A nanobody against nuclear transport factor 2

The surface of nuclear transport factor 2 that this nanobody covers consists of an N-terminal loop, the helical region after it, and a strand and turn near the C terminus. The structures and binding effects described here all come from computation rather than measurement.

Target sequence: MGDKPIWEQIGSSFVQHYYQLFDTDRTQLGAIYIDASCLTWEGQQFQGKAAIVEKLSSLPFQKIQHSITAQDHQPTPDSCILSMVVGQLKADEDPIMGFHQMFLLKNINDAWVCTNDMFRLALHNFG

Starting nanobody: QVQLVESGGGVVQPGRSLRLSCAASGFTDSDGLMGWYRQAPGKQRELVASIWSDNGDTNYADSVKGRFTISRDNSKNTMYLQMNSLKPEDTAVYYCAKLGIVDNLLYQYWGQGTQVTVSS

This is the structural model for those sequences.
Amino acid sequence: MGDKPIWEQIGSSFVQHYYQLFDTDRTQLGAIYIDASCLTWEGQQFQGKAAIVEKLSSLPFQKIQHSITAQDHQPTPDSCILSMVVGQLKADEDPIMGFHQMFLLKNINDAWVCTNDMFRLALHNFG
Amino acid sequence: QVQLVESGGGVVQPGRSLRLSCAASGFTDSDGLMGWYRQAPGKQRELVASIWSDNGDTNYADSVKGRFTISRDNSKNTMYLQMNSLKPEDTAVYYCAKLGIVDNLLYQYWGQGTQVTVSS
Repeated sequence: MGDKPIWEQIGSSFVQHYYQLFDTDRTQLGAIYIDASCLTWEGQQFQGKAAIVEKLSSLPFQKIQHSITAQDHQPTPDSCILSMVVGQLKADEDPIMGFHQMFLLKNINDAWVCTNDMFRLALHNFG
Repeated sequence: QVQLVESGGGVVQPGRSLRLSCAASGFTDSDGLMGWYRQAPGKQRELVASIWSDNGDTNYADSVKGRFTISRDNSKNTMYLQMNSLKPEDTAVYYCAKLGIVDNLLYQYWGQGTQVTVSS
């Protein structure tokens, strides 16, 4: 099928915007979170727009580039969009690392905001 | 100011054609997702067709596949919906929609809507 459901189109548009903004100037990401938003970053939780932006702004790198390997999007029963991203990132001169990130997107006053955000580096423990 | 302006609606007999136009202005991004939605009385608004402006990928609701064609003129930032073989069940208000970025937020913008009525 050549058709993409609307939640896939909206979700992919959000993901593209998110990483473009993140990689350009992550101090501006406050616009996409709300006071009720929660970020879990490598198991640590940050509640609210201010705490989330402070965490993201304080990450110990100058330059970063995300590259999306795959993404999946689902509608929720309450008209949100669940988006899962698998990809790679390169921070400064560090080796390329894999990552996973999940977003819950909600339309508030015609704007798509992120209410839940979970991020992990892709660490593979096979032993 | 961002604007979506629809035109081309009207009253037609079954089996005939209409072409809807949507002119978008005031957006800072020239690329992105545009689409047509429709809402019949007493029903929820539904996606009819969508198009990515940068690669031209299209999507259609099953009920309109083979009859409707979405397209855009990148030079005029205008989207079109060619509606052929119209049926009474196509009667609805048709809305132009665009996802656009304003102040670092992804917004869903809507036009005012244009009425399409298919009746004998």

Numbering runs sequentially along each chain, not by an antibody scheme. Initially, the binder's framework, CDR1 and CDR2 meet the target between D3 and S13. CDR3 lies over target I10, F14 and H17 and pairs its backbone with target D110 and W112. Each round replaces binder residues in the working design, the best so far.

Round 1 combines T58G, L105G and Y107K. Binder T58 grazes target G2 and D3, L105 rests on target A31, I32 and A111, and Y107 also meets A111. The predicted result is a large loss of binding relative to the working design. No reliable pose emerges. Removing the leucine's nonpolar contacts is a plausible cause, but the three effects cannot be separated.

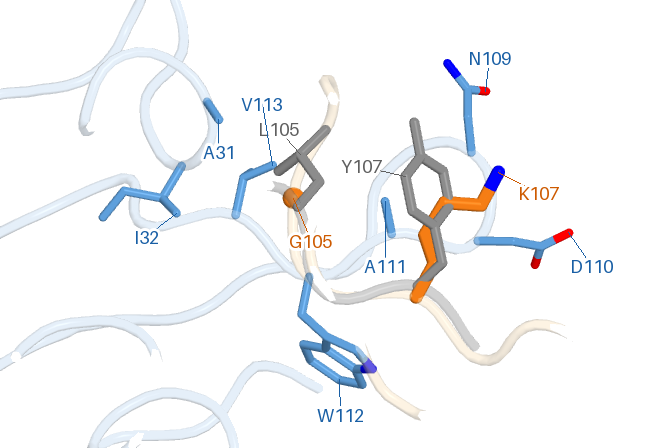
L105G and Y107K are shown near target A31, I32 and A111, with old side chains gray, new ones orange and target residues blue. Each close-up shows one of several predicted models, with close polar atoms joined by dashes; some don't hold up in repeat predictions, and the text doesn't count them.

Round 2 makes D31N, I101F and L105I. Binder D31 has no steady partner, I101 touches target H17, and L105 covers target A31, I32 and A111. Predicted binding moves neither clearly up nor down. F101 keeps H17, and I105 keeps A31 and A111. New hydrogen bonds from binder N104 to target H17 and Q28 may offset contacts lost by CDR2.

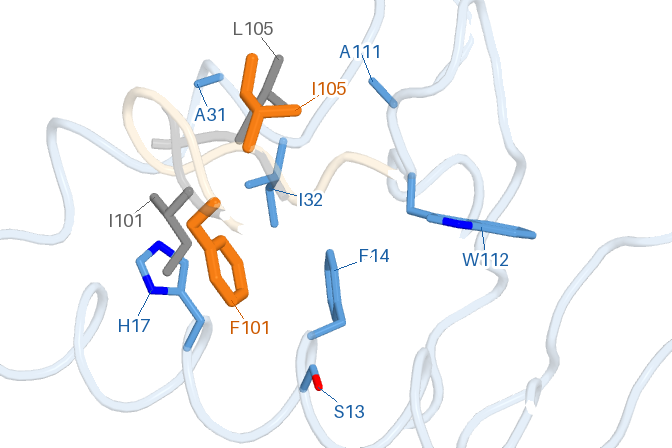
L105I and I101F are shown with target H17, A31, I32 and A111.

Round 3 applies N59Q to a residue lying against target K4. The interface is expected to become neither stronger nor weaker. The longer amide hydrogen-bonds to target Q9 and the K4 backbone, while binder W52 leaves target S13. The added bonds may only repay the cost of displacing water.

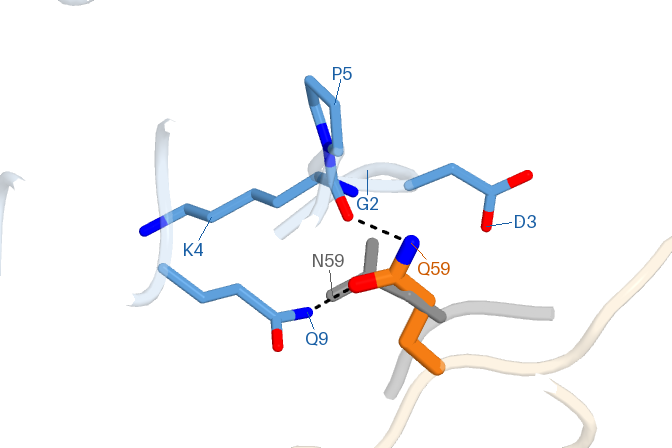
N59Q is shown with target D3, K4 and Q9.

Round 4 tests L106G. The leucine sits against target S13 and F14, and its backbone bonds to that of target W112. This binder is predicted to stick far worse than the working design, and it cannot be placed with confidence. Glycine probably both empties a nonpolar site and loosens the paired backbone.

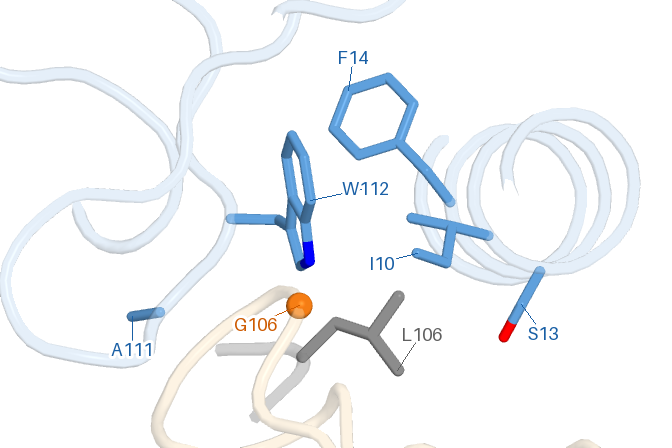
L106G is shown with target S13, F14 and W112.

Round 5 joins S50Y, L99W and Y107V. Binder S50 hydrogen-bonds to target Q9, L99 contacts target I10, and Y107 contacts target A111. Set against the working design, the variant is inferior in computed binding. Its pose is uncertain, so crowding by the new rings is only a possible explanation.

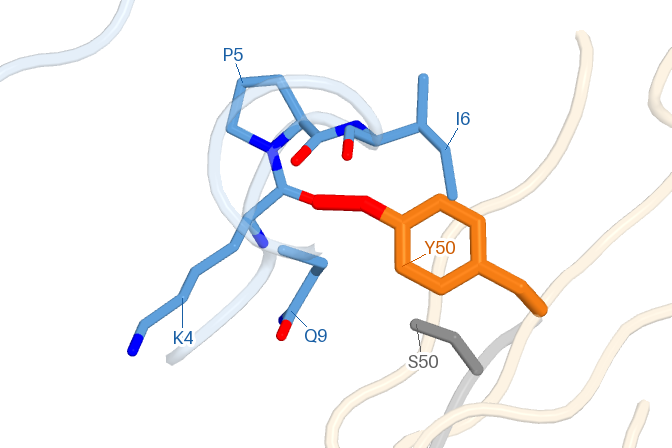
S50Y is shown with target I6 and Q9.

Round 6 pairs S50H, at the serine bonded to target Q9, with Q108Y, at a residue whose backbone pairs with target D110. The modelled result is rough parity in binding. H50 only brushes target I6, whereas Y108 settles against it. Added nonpolar contact may compensate for the lost hydrogen bonds.

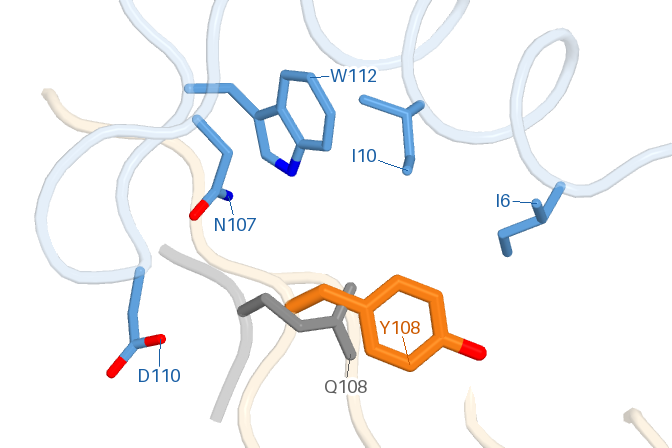
Q108Y is shown with target I6, I10 and D110.

Round 7 introduces N59Y and L99D, at residues touching target K4 and I10 respectively. The direction of predicted binding is downward. No dependable pose is available. A carboxylate beside the nonpolar I10 would probably be costly, although the tyrosine may contribute too.

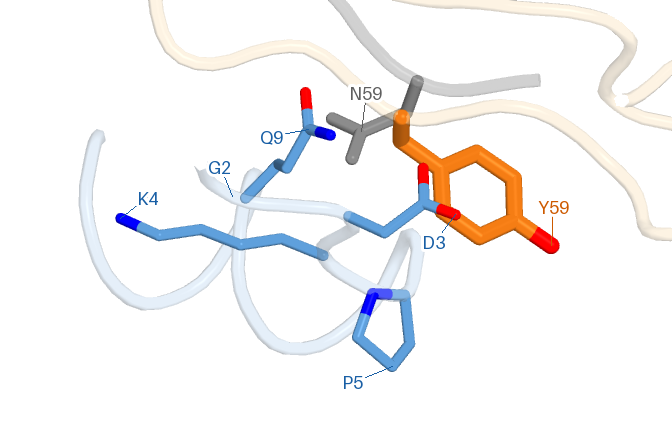
N59Y is shown with target D3, K4 and P5.

Round 8 makes T58E, where the threonine lightly touches target G2 and D3. The interface is predicted to stay about as strong. The glutamate only skims G2, and binder N59 gains a hydrogen bond to the target D3 backbone. This side chain seems too peripheral to matter much.

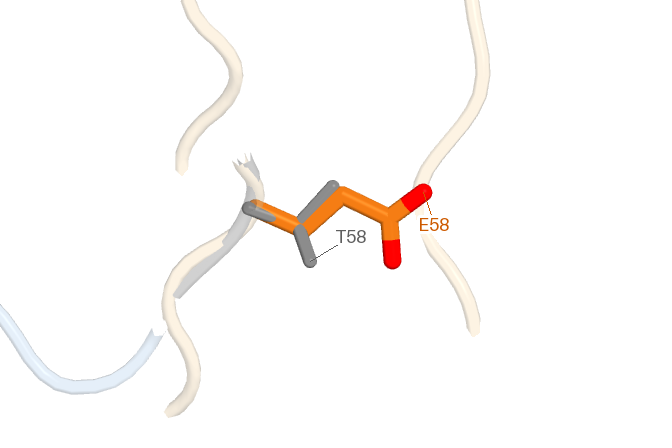
T58E is shown with no target residue close enough to be drawn.

Round 9 tries L33S at a leucine resting on target Q9. The binder is expected to hold about as well as the working design. Serine keeps that contact and adds a hydrogen bond to Q9, apparently an even trade for the nonpolar bulk. The starting sequence remains the working design.

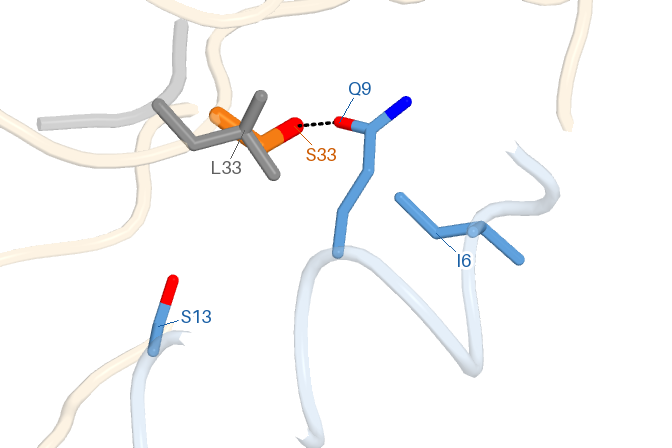
L33S is shown with target I6, Q9 and S13.

Round 10 combines L33I, at the same contact with target Q9, and Q108W, at the backbone pairing with target D110. Compared with the working design, predicted binding is superior, and both replacements are carried forward. I33 now also reaches target I10. W108 keeps the pairing and covers target I6 and I10, while binder W110 gains a hydrogen bond to target D110. Burial of the target's isoleucines is a likely reason, though neither replacement can be credited alone.

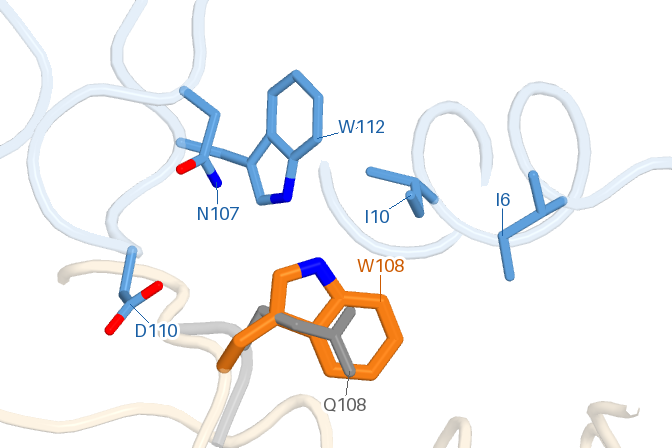
Q108W is shown with target I6, I10 and D110.

Round 11 makes L105V and W108N. Binder L105 now touches target I32, A111 and V113, and W108 covers target I6 and I10. Computed binding comes out about level, and the working design stays. V105 meets target A31 and A111. N108 retains the backbone pairing and hydrogen-bonds to target N107 and W112, suggesting that polar contacts can stand in for the ring.

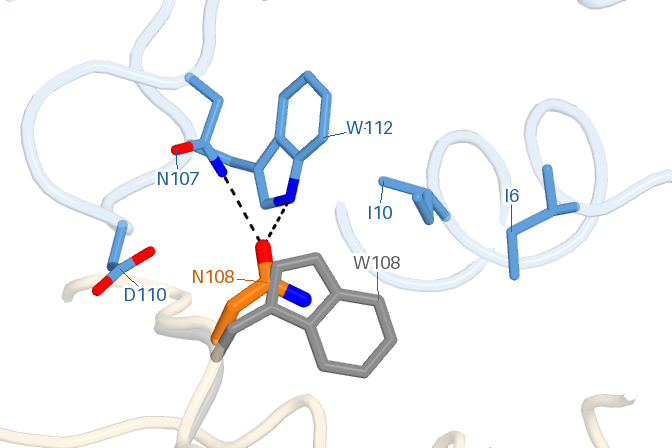
W108N is shown with target I6, N107, D110 and W112.

Round 12 brings S50N and I101N, at residues that respectively bond to target Q9 and lean on target H17. Predicted binding falls sharply. N50 still bonds to Q9, but N101 scarcely reaches H17. Lost nonpolar cover on the histidine is a likely cause, consistent with the earlier tolerance of phenylalanine, though neither replacement is tested alone.

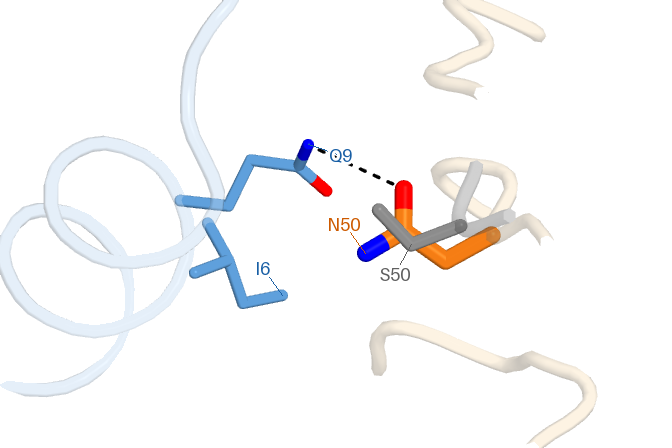
S50N is shown with target I6 and Q9.

Round 13 tests L99I at the leucine lying on target I10. Under this replacement, the interface is expected to become much weaker. I99 makes only glancing contact with target Q9 and S13. Binder I33 also loses target I10, and binder W110 loses its bond to target D110. Branching nearer the backbone appears to spoil a close fit, even at equal size.

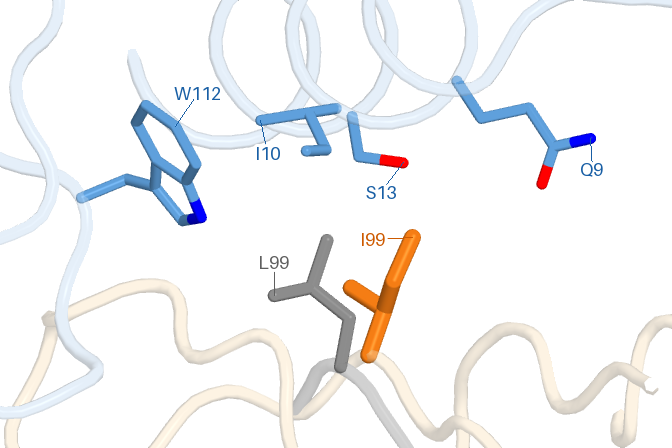
L99I is shown with target Q9, I10 and S13.

Round 14 applies Y107R to the tyrosine against target A111. This binder is predicted to stick better and becomes the working design. Arginine keeps A111, lies along target D110 and hydrogen-bonds to the backbone of target N109. Its reach and positive charge probably suit this acidic turn. Lysine in round 1 came with other replacements, so it offers no clean comparison.

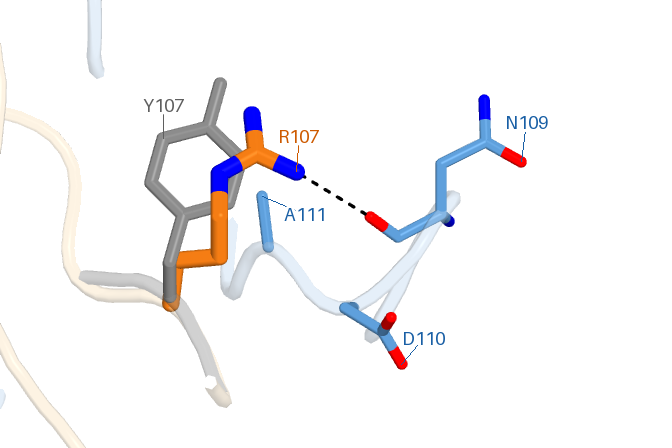
Y107R is shown with target N109, D110 and A111.

Round 15 pairs N59Y with N104R. Binder N59 contacts target K4 and P5, while N104 touches target L21 and bonds through its backbone to target H17. Against the working design, modelled binding is inferior. Y59 loses K4, whereas R104 keeps its partners and adds a hydrogen bond to target Q28. Suspicion falls on the tyrosine, also present in round 7, but it is not isolated.

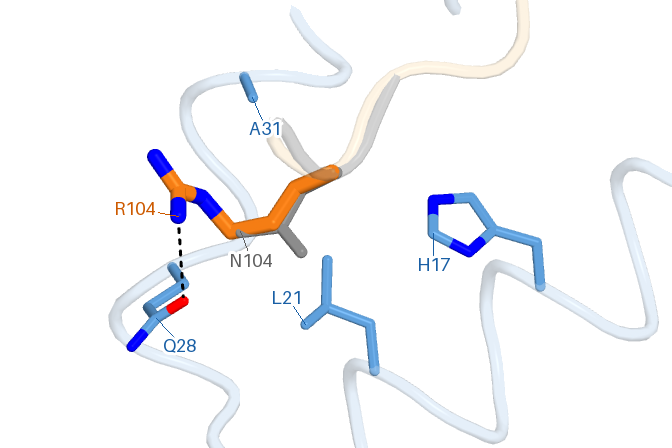
N104R is shown with target H17, L21 and Q28.

Round 16 makes W52E, where the tryptophan now rests on target Q9 and S12. The result is a predicted gain in binding, and the replacement is kept. Glutamate stays against Q9 and forms a salt bridge with target K4, while the backbone of binder D57 bonds to Q9. Charge pairing likely suits this polar patch better than a large ring does.

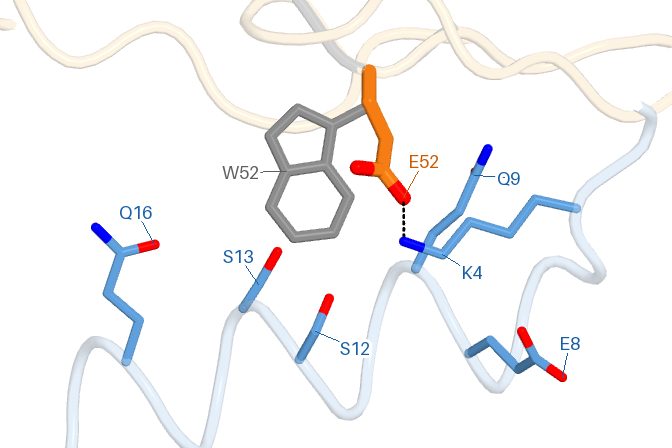
W52E is shown with target K4, Q9 and S12.

Round 17 tries L106Y at the leucine seated on target S13 and F14. Computed binding moves downward. Tyrosine preserves the backbone pairing, bonds to S13 and touches target H17, but it leaves F14, and binder W108 loses target I6. Together with the glycine result, this suggests a site that fits a medium-sized aliphatic group.

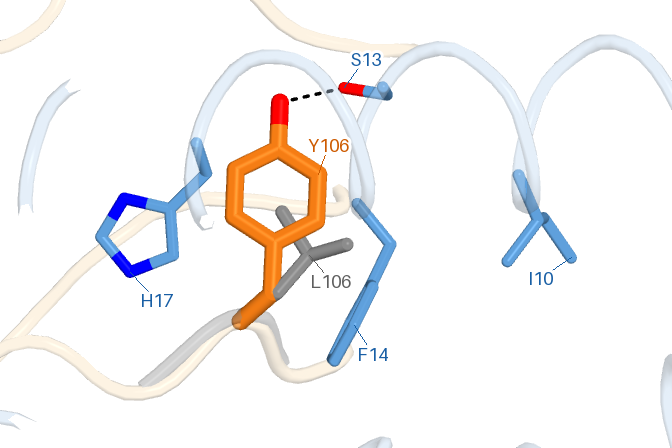
L106Y is shown with target S13, F14 and H17.

Round 18 combines S53M, N55S and L105I. Binder S53 has no stable partner, N55 grazes target K4, and L105 now rests on target A111. The interface is predicted to become stronger, and all three replacements are kept. Neither M53 nor S55 steadily touches the target, and I105 simply retains A111, so the contacts do not explain the gain.

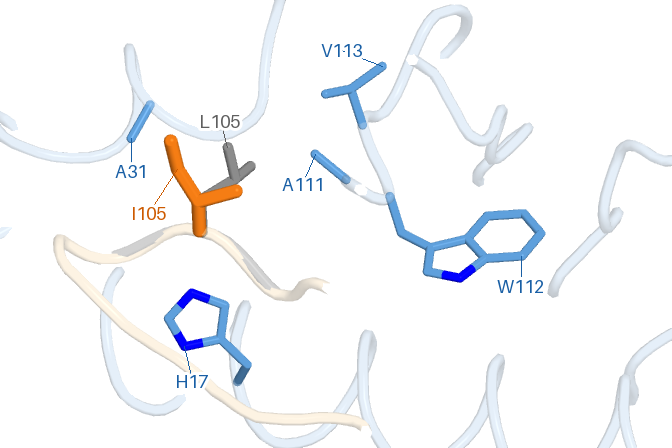
L105I is shown with target A31, A111 and V113.

This variant is the best overall, carrying L33I, W52E, S53M, N55S, L105I, Y107R and Q108W. It is predicted to bind far better than the start, and its interface is modelled with confidence.

Final nanobody: QVQLVESGGGVVQPGRSLRLSCAASGFTDSDGIMGWYRQAPGKQRELVASIEMDSGDTNYADSVKGRFTISRDNSKNTMYLQMNSLKPEDTAVYYCAKLGIVDNILRWYWGQGTQVTVSS

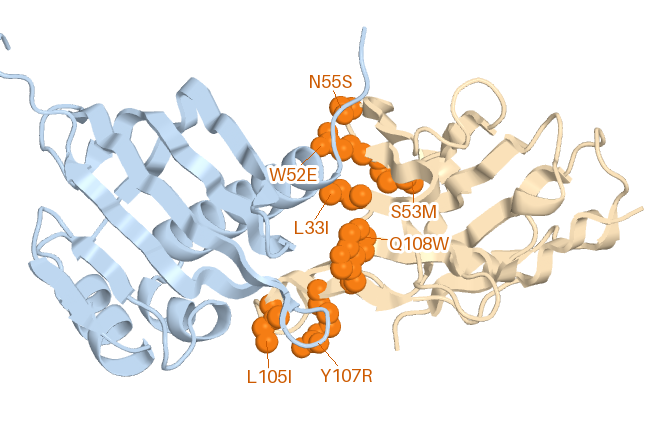
The final complex is shown with the target pale blue, the binder pale orange and side chains that differ from the start as orange spheres.

The predictions favor a closely fitted nonpolar CDR3, with leucine at binder 99 against target I10, leucine at 106 against target S13 and F14, and probably a hydrophobic residue at 101 over target H17. Binder 105 accepts leucine, isoleucine or valine. The backbones of binder 106 and 108 pair with target W112 and D110. Alongside isoleucine at 33, tryptophan serves well at 108, though asparagine appears to be an alternative.

Around this core, the predictions favor complementary charges, with glutamate at binder 52 beside target K4 and arginine at binder 107 beside target D110. Extra hydrogen bonds from binder 33 or 59 to target Q9 bring no clear predicted benefit. The clearest things to avoid in the binder are isoleucine at 99 and glycine or tyrosine at 106. Combined replacements also cast doubt on aspartate or tryptophan at 99, asparagine at 101, glycine at 105 and tyrosine at 59.